An asparagine sat at the heart of the site, a polar side chain among the valine and isoleucines of a target helix, with aspartate-rich loops nearby. The target was a bacterial GAF domain-containing protein.

Target sequence: MGRREDVQRINEEIAARFSKIEADISAAGSIAGLFEVLVDRIEREFSVPFVWLTLINRPNAAPLIEEVNASESLKGRLCVISSELCETMLPEGLQPVLANKDLQPFYKLMPSQRKYFVRSVAVVPFALGGQIIGTWNNGDADADRYTAQMDTALLSSLARRISAQLTQLAASKHVAPDHKQDNEQPGGLHG

The starting design was a 65-residue minibinder: LTEEEERLVRIYKAIEEYRRRGGRISIREAARRHGLSESAARKALKNFRYSPEFFYYVFSLIRQR

Predicted complex (target, then binder):
Amino acid sequence: MGRREDVQRINEEIAARFSKIEADISAAGSIAGLFEVLVDRIEREFSVPFVWLTLINRPNAAPLIEEVNASESLKGRLCVISSELCETMLPEGLQPVLANKDLQPFYKLMPSQRKYFVRSVAVVPFALGGQIIGTWNNGDADADRYTAQMDTALLSSLARRISAQLTQLAASKHVAPDHKQDNEQPGGLHG
Amino acid sequence: LTEEEERLVRIYKAIEEYRRRGGRISIREAARRHGLSESAARKALKNFRYSPEFFYYVFSLIRQR
């Protein structure tokens, strides 16, 4: 039995851990719940010491920002930034960016004043309707945790799942399971 | 696999079991189960580069040979 089978099995195990988080993301019923699960599972499953969220300040992000700000477990983990800053930091669009040098610009994506403790970062963008709307950010005090040469396929896969679920949740107006008749849609006049 | 690559496999297995068990076993026991000295395992725990992302990357390169 070759050692190459051990290597393949380990990679399958790691990919399965990401897939399980993806399934939990797909099962999330709210925007806040999605991010709460993401942060919790990344911290628990991968022992990442610093996990933050970044959202872009646009009208279509307002519901996301409101839900995240209302969450007790996400308190202090959100940074809201301009579109321009996001595009400067992520010129390849939805491609994750891993770095362990010249980190000062990346600290602008994060709410924490722990930038001098962070020596490597993974910045993982996600989208709403195909357009970048924010990033999930991992930071570590070890400069070798995230390097520019590392494979990003698993991070990209998780980000696609985040994006798909966010888009589904944002598109779900009041077509909640079985409650279609309520339509507390604004008829308008009664404010 | 080279000796270094086999060592990375043992490190992954020891660290992963230790972390998954959440304190139910010691790092000494995890090291013993996976053929590492306790000293090597403790040193590996302090080296945060030994993340799942790192192992996935390295082992993907090995698989391609």
């Amino acid at each position: 039995m070759g050692r190459r089978e051990d290597v393949q099995r380990i990679n399958e195990e790691i990919a399965a851990r990401f897939s399980k988080i993806e399934a939990d993301i797909s099962a999330a019923g709210s925007i806040a719940g999605l991010f709460e699960v993401l942060v919790d599972r990344i911290e628990r499953e991968f022992s990442v010491p610093f996990v933050w969220l970044t959202l872009i300040n646009r009208p279509n992000a307002a519901p996301l920002i409101e839900e995240v700000n209302a969450s007790e477990s996400l308190k202090g983990r959100l940074c809201v930034i301009s579109s321009e800053l996001c595009e400067t930091m992520l010129p390849e669009g939805l491609q994750p960016v891993l770095a362990n040098k010249d980190l000062q610009p990346f600290y602008k994506l994060m709410p924490s004043q722990r930038k001098y403790f962070v020596r490597s970062v993974a910045v993982v963008p996600f989208a709403l309707g195909g357009q970048i709307i924010g990033t999930w950010n991992n930071g570590d005090a070890d400069a070798d945790r995230y390097t520019a040469q590392m494979d990003t396929a698993l991070l990209s896969s998780l980000a696609r799942r985040i994006s798909a679920q966010l888009t589904q949740l944002a598109a779900s107006k009041h077509v909640a399971p079985d409650h279609k008749q309520d339509n507390e849609q604004p008829g308008g006049l009664h404010g | 696999l080279t000796e270094e690559e086999e060592r990375l496999v043992r490190i992954y297995k020891a660290i992963e079991e230790y972390r998954r068990r959440g304190g139910r076993i010691s790092i000494r026991e995890a090291a013993r189960r996976h053929g590492l000295s306790e000293s090597a395992a403790r040193k590996a725990l302090k080296n945060f580069r030994y993340s799942p992302e790192f192992f996935y990357y390295v082992f993907s390169l090995i698989r391609q040979r």

All structures and outcomes described here were predicted by a model, and none was measured in an experiment.

At the start, the binder's fourth helix lay across target Val7, Ile10, Asn11 and Ile14. Its first helix formed salt bridges with target Arg3, Asp6 and Arg17, and the loop before its fourth helix reached target Asp140, Asp144 and Arg145.

Round 1 tested Y56R in the fourth helix, where binder Tyr56 lay against target Asn11, Ile14, Asp151 and Leu154 and made a backbone hydrogen bond to Asn11. The variant ranked lower than the start. The model could not place it with confidence, perhaps because a flexible, charged chain is a poor substitute for a ring on this partly nonpolar patch.

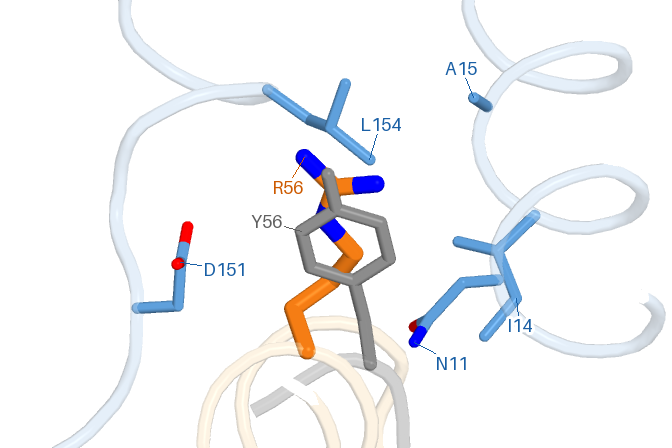
Y56R, with the old side chain in gray, the new one in orange, and target Asn11, Ile14, Ala15, Asp151 and Leu154 in blue. Dashes in these pictures mark polar contacts in a single prediction; a bond that most other predictions lack is treated as absent in the text.

Round 2 made Q64D at the end of the same helix, where binder Gln64 had no lasting contact with the target. The ranking stayed about level, and the edit was not kept. Asp64 only grazed target Arg4, and although a few contacts elsewhere dropped away, the position seemed to contribute little.

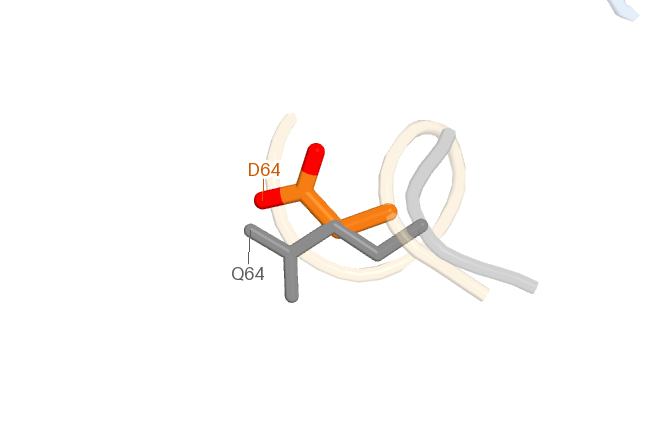
Q64D, with no target residue near enough to be drawn.

In round 3, F54K replaced binder Phe54, a fourth-helix residue that just brushed target Met150. By the model, this design was less likely to bind. It had no reliable placement, and the loss of so faint a contact did not explain the result.

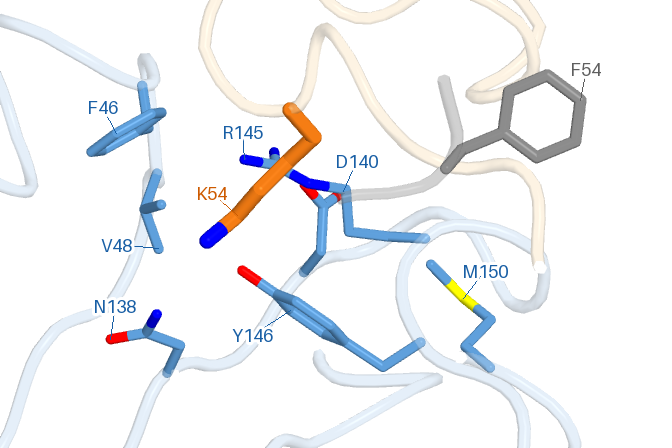
F54K laid onto the earlier design's pose, with target residues including Phe46, Asp140, Arg145 and Met150.

Round 4 returned to binder Tyr56 and its patch of target Asn11, Ile14, Asp151 and Leu154, this time with Y56W. The variant ranked about the same, so tyrosine stayed. Trp56 covered the same residues, reached target Ala15 and hydrogen-bonded to Asp151, while the backbone bond to Asn11 was gone. Either large aromatic apparently suited this surface.

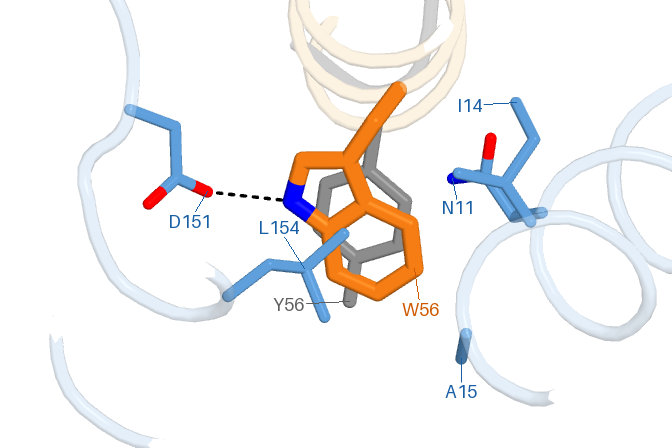
Y56W among target Asn11, Ile14, Ala15, Asp151 and Leu154.

Round 5 applied R65Y to the binder's C-terminal residue, Arg65, whose positive charge sat near that of target Arg4. It ranked lower, and the predicted complex became uncertain. Removing a like-charge pairing might have been expected to help, so the contacts offered no explanation.

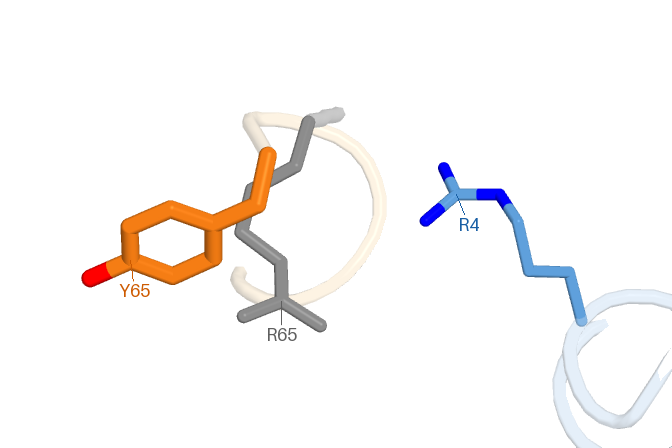
R65Y laid onto the earlier design's pose, beside target Arg4.

Round 6 tried F59Y, adding a hydroxyl to binder Phe59, which rested on target Val7 and Ile10 from the fourth helix. The model judged the variant less likely to bind and gave it no dependable arrangement. A plausible reason was the cost of burying a polar group against hydrocarbon side chains.

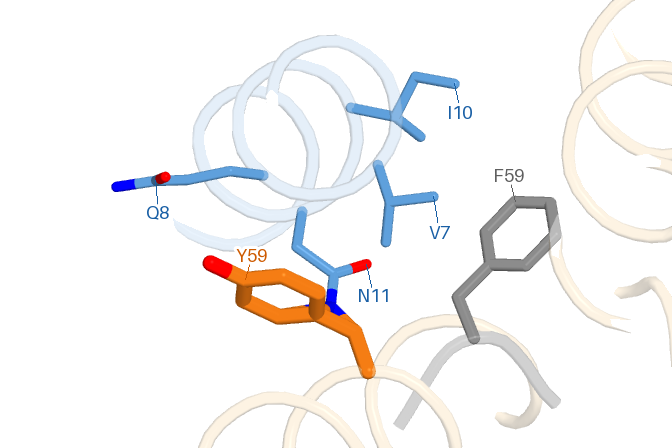
F59Y with target Val7, Gln8, Ile10 and Asn11.

In round 7, F54L put an aliphatic side chain in place of binder Phe54, with its slight touch on target Met150. This design ranked far lower. No trustworthy complex emerged, which suggested that nonpolar character alone was not enough at this position.

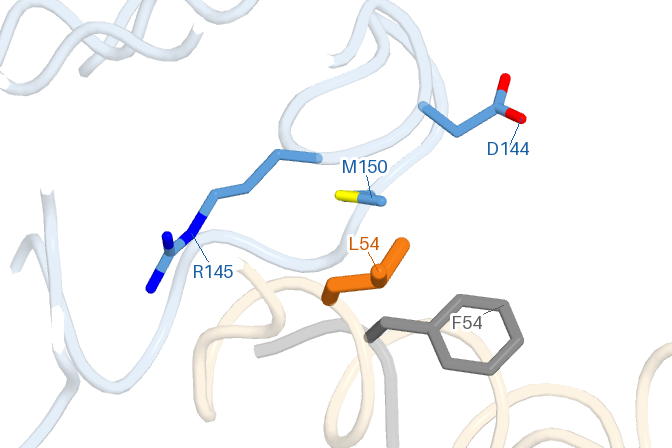
F54L near target Asp144, Arg145 and Met150.

Round 8 changed the same binder phenylalanine, on the fringe of target Met150, with F54R. Binding was far less likely by the model, and the placement was again unsure. With lysine, leucine and arginine all ranking below it, the ring may have been supporting the binder's own shape, though its target contacts could not establish that.

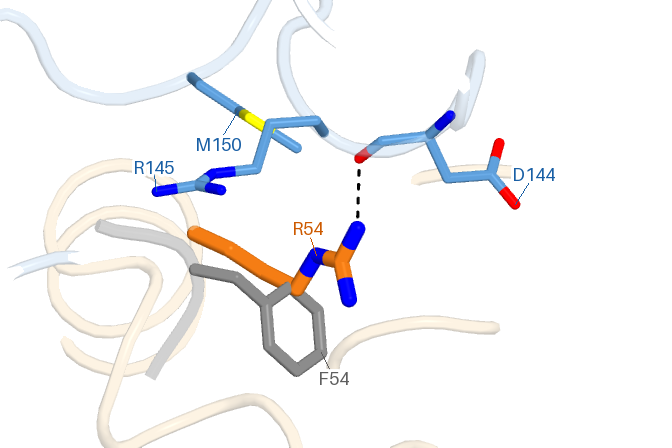
F54R near target Asp144, Arg145 and Met150.

Round 9 tested Y57H in the fourth helix, where binder Tyr57 leaned on the target loop at Gln149, Met150 and Asp151. The variant ranked higher and became the working design. His57 gave up Gln149, stayed against Met150 and Asp151, and added a hydrogen bond to the backbone of Asp151. The smaller ring probably brought a polar nitrogen to a suitable distance from the loop's main chain.

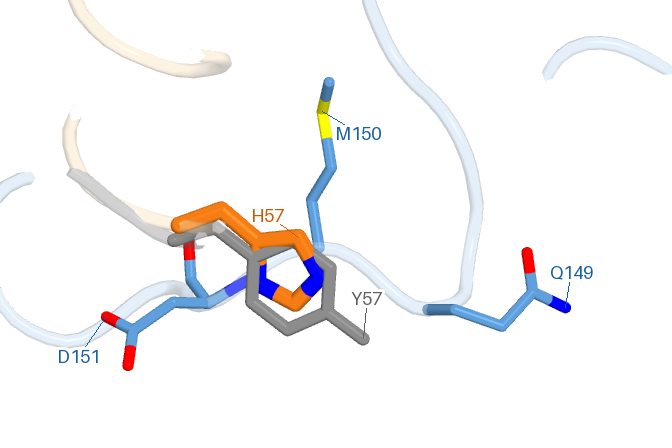
Y57H against target Gln149, Met150 and Asp151.

Round 10 made F59H on that background, replacing the binder ring that covered target Val7 and Ile10. The design fell far below the working design and could not be positioned reliably. Histidine is flat like phenylalanine but smaller and more polar, likely a poor match for side chains that offer no hydrogen bonds.

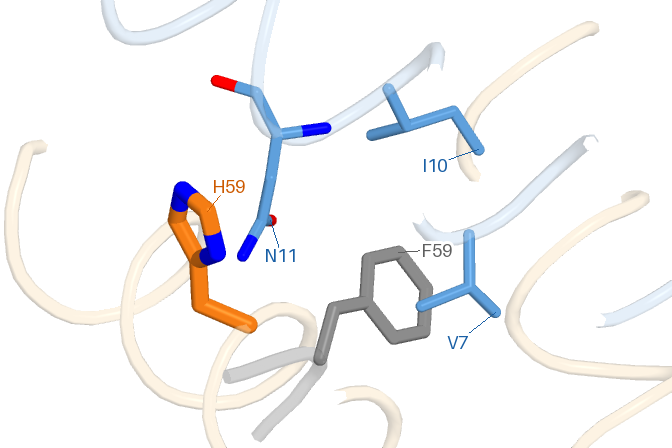
F59H laid onto the earlier design's pose, with target Val7, Ile10 and Asn11.

In round 11, R63L altered binder Arg63, which lay along target Val7 and Gln8 late in the fourth helix and made a backbone hydrogen bond to target Arg4. The model found this variant more likely to bind, and the working design became Y57H+R63L. Leu63 kept the same contacts, so no new partner accounted for the gain. Leucine may have fitted Val7 better, or helped by removing a positive charge near Arg4.

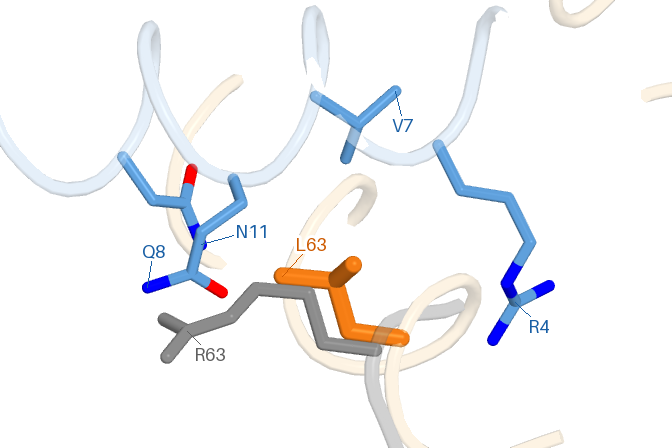
R63L with target Arg4, Val7, Gln8 and Asn11.

Round 12 tried F59Q, exchanging binder Phe59, still seated on target Val7 and Ile10, for an amide. It ranked far lower. Gln59 scarcely reached Val7, and the binder sat differently on the target. Like tyrosine and histidine before it, glutamine pointed to a need for a wholly nonpolar side chain here.

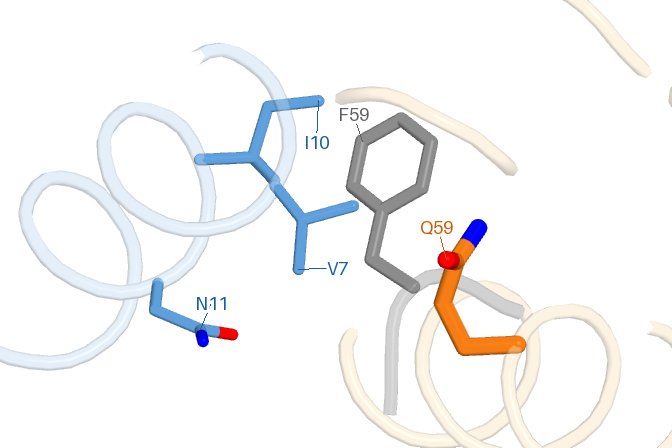
F59Q with target Val7, Ile10 and Asn11.

Round 13 made R65I at the binder's terminus, where Arg65 now only skimmed target Arg4. By the model, the variant was far less likely to bind. Ile65 found no consistent partner, although binder Leu63 gained contact with Arg4. The contacts again left the drop unexplained; since tyrosine also ranked lower, this chain end may prefer a charged, water-friendly residue.

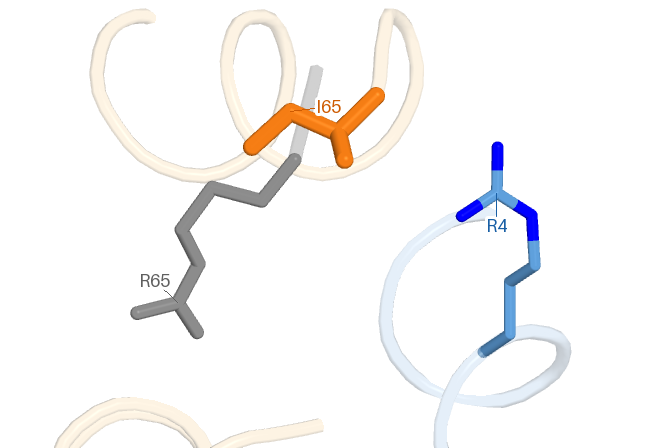
R65I beside target Arg4.

Round 14 moved to the first helix with E16W, where binder Glu16 formed a salt bridge with target Arg17. The ranking was essentially unchanged, and glutamate was retained. Trp16 lay against target Glu13 and Arg17 and hydrogen-bonded to Glu13, which seemed to make up for the lost ion pair without improving on it.

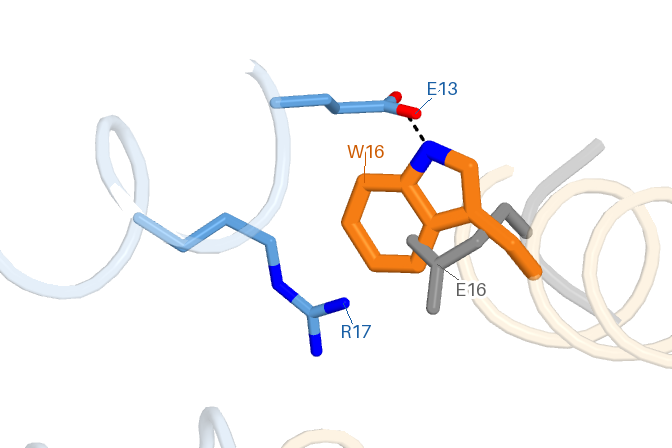
E16W with target Glu13 and Arg17.

In round 15, Y56S shortened binder Tyr56, whose ring spanned target Asn11, Ile14, Asp151 and Leu154. The variant ranked far below the working design. Ser56 touched only Ile14, the backbone bond to Asn11 disappeared, and a salt bridge between binder Glu53 and target Arg145 was also lost. Taken with the arginine and tryptophan results, this implied that a broad aromatic surface mattered more than a hydroxyl.

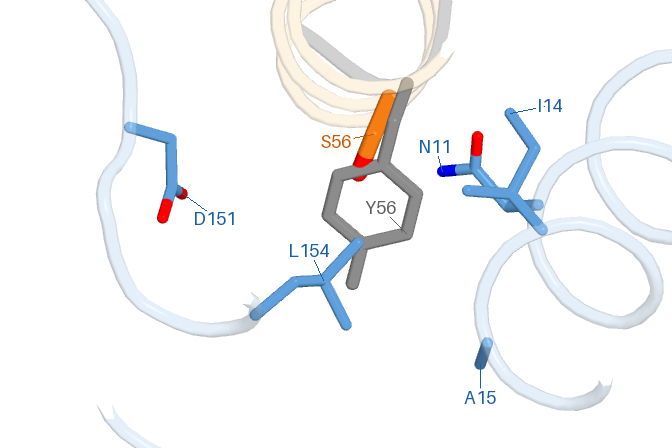
Y56S among target Asn11, Ile14, Ala15, Asp151 and Leu154.

Round 16 tested F48R in the loop before the fourth helix, where binder Phe48 rested against target Asp140 and Asp142. The design ranked higher, and the edit was kept. Arg48 stayed against both aspartates, formed a salt bridge with Asp140 and hydrogen-bonded to the backbone of target Ser47. Elsewhere, binder Leu63 gained contact with target Arg4, and binder Glu53 lost its salt bridge to target Arg145. A positive side chain presumably suited this acidic patch well enough to outweigh both that loss and its own closeness to Arg145.

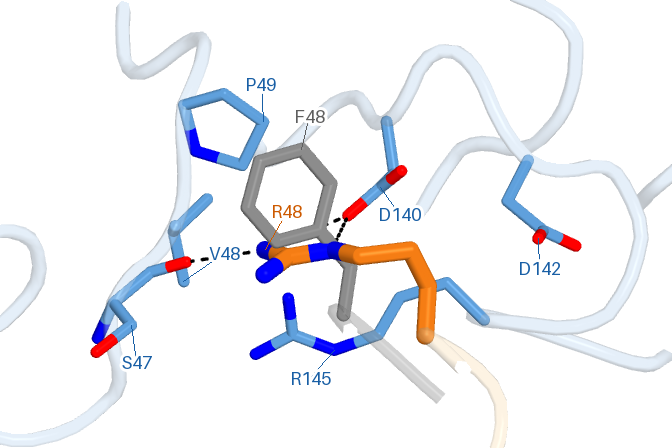
F48R with target Ser47, Val48, Pro49, Asp140, Asp142 and Arg145.

The best design overall was Y57H+R63L+F48R. By the model, it was far more likely to bind than the start, and its interface was predicted with confidence.

Final sequence: LTEEEERLVRIYKAIEEYRRRGGRISIREAARRHGLSESAARKALKNRRYSPEFFYHVFSLILQR

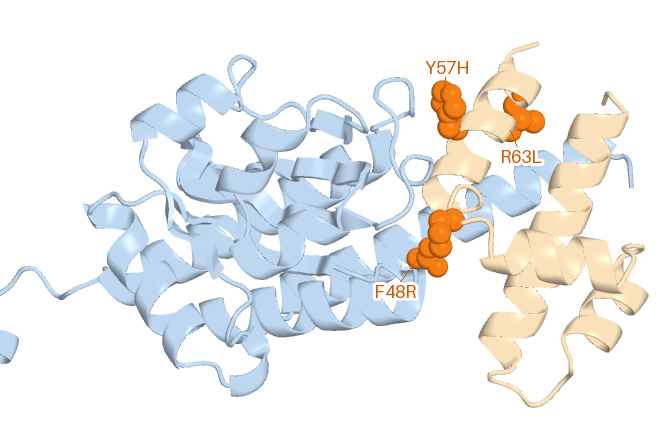
The whole final complex, with the target in pale blue, the binder in pale orange, and the side chains changed by Y57H+R63L+F48R as orange spheres.

For this target, the predictions favored a binder helix laid over target Val7, Ile10, Asn11 and Ile14 and anchored by aromatic rings. Binder position 56 did best with tyrosine or tryptophan, reaching from target Asn11 and Ile14 to Asp151 and Leu154. Binder position 59 did best with phenylalanine over target Val7 and Ile10. Around that core, the model preferred histidine at 57 to bond with the target Asp151 backbone, leucine at 63 beside target Val7, and arginine at 48 to pair with target Asp140. Binder positions 16 and 64 each tolerated the one edit tried.

The predictions disfavored arginine or serine at binder position 56 and any of the more polar replacements tried at 59. They also argued for keeping binder Phe54 and Arg65, which hardly met the target but ranked above every substitute tested.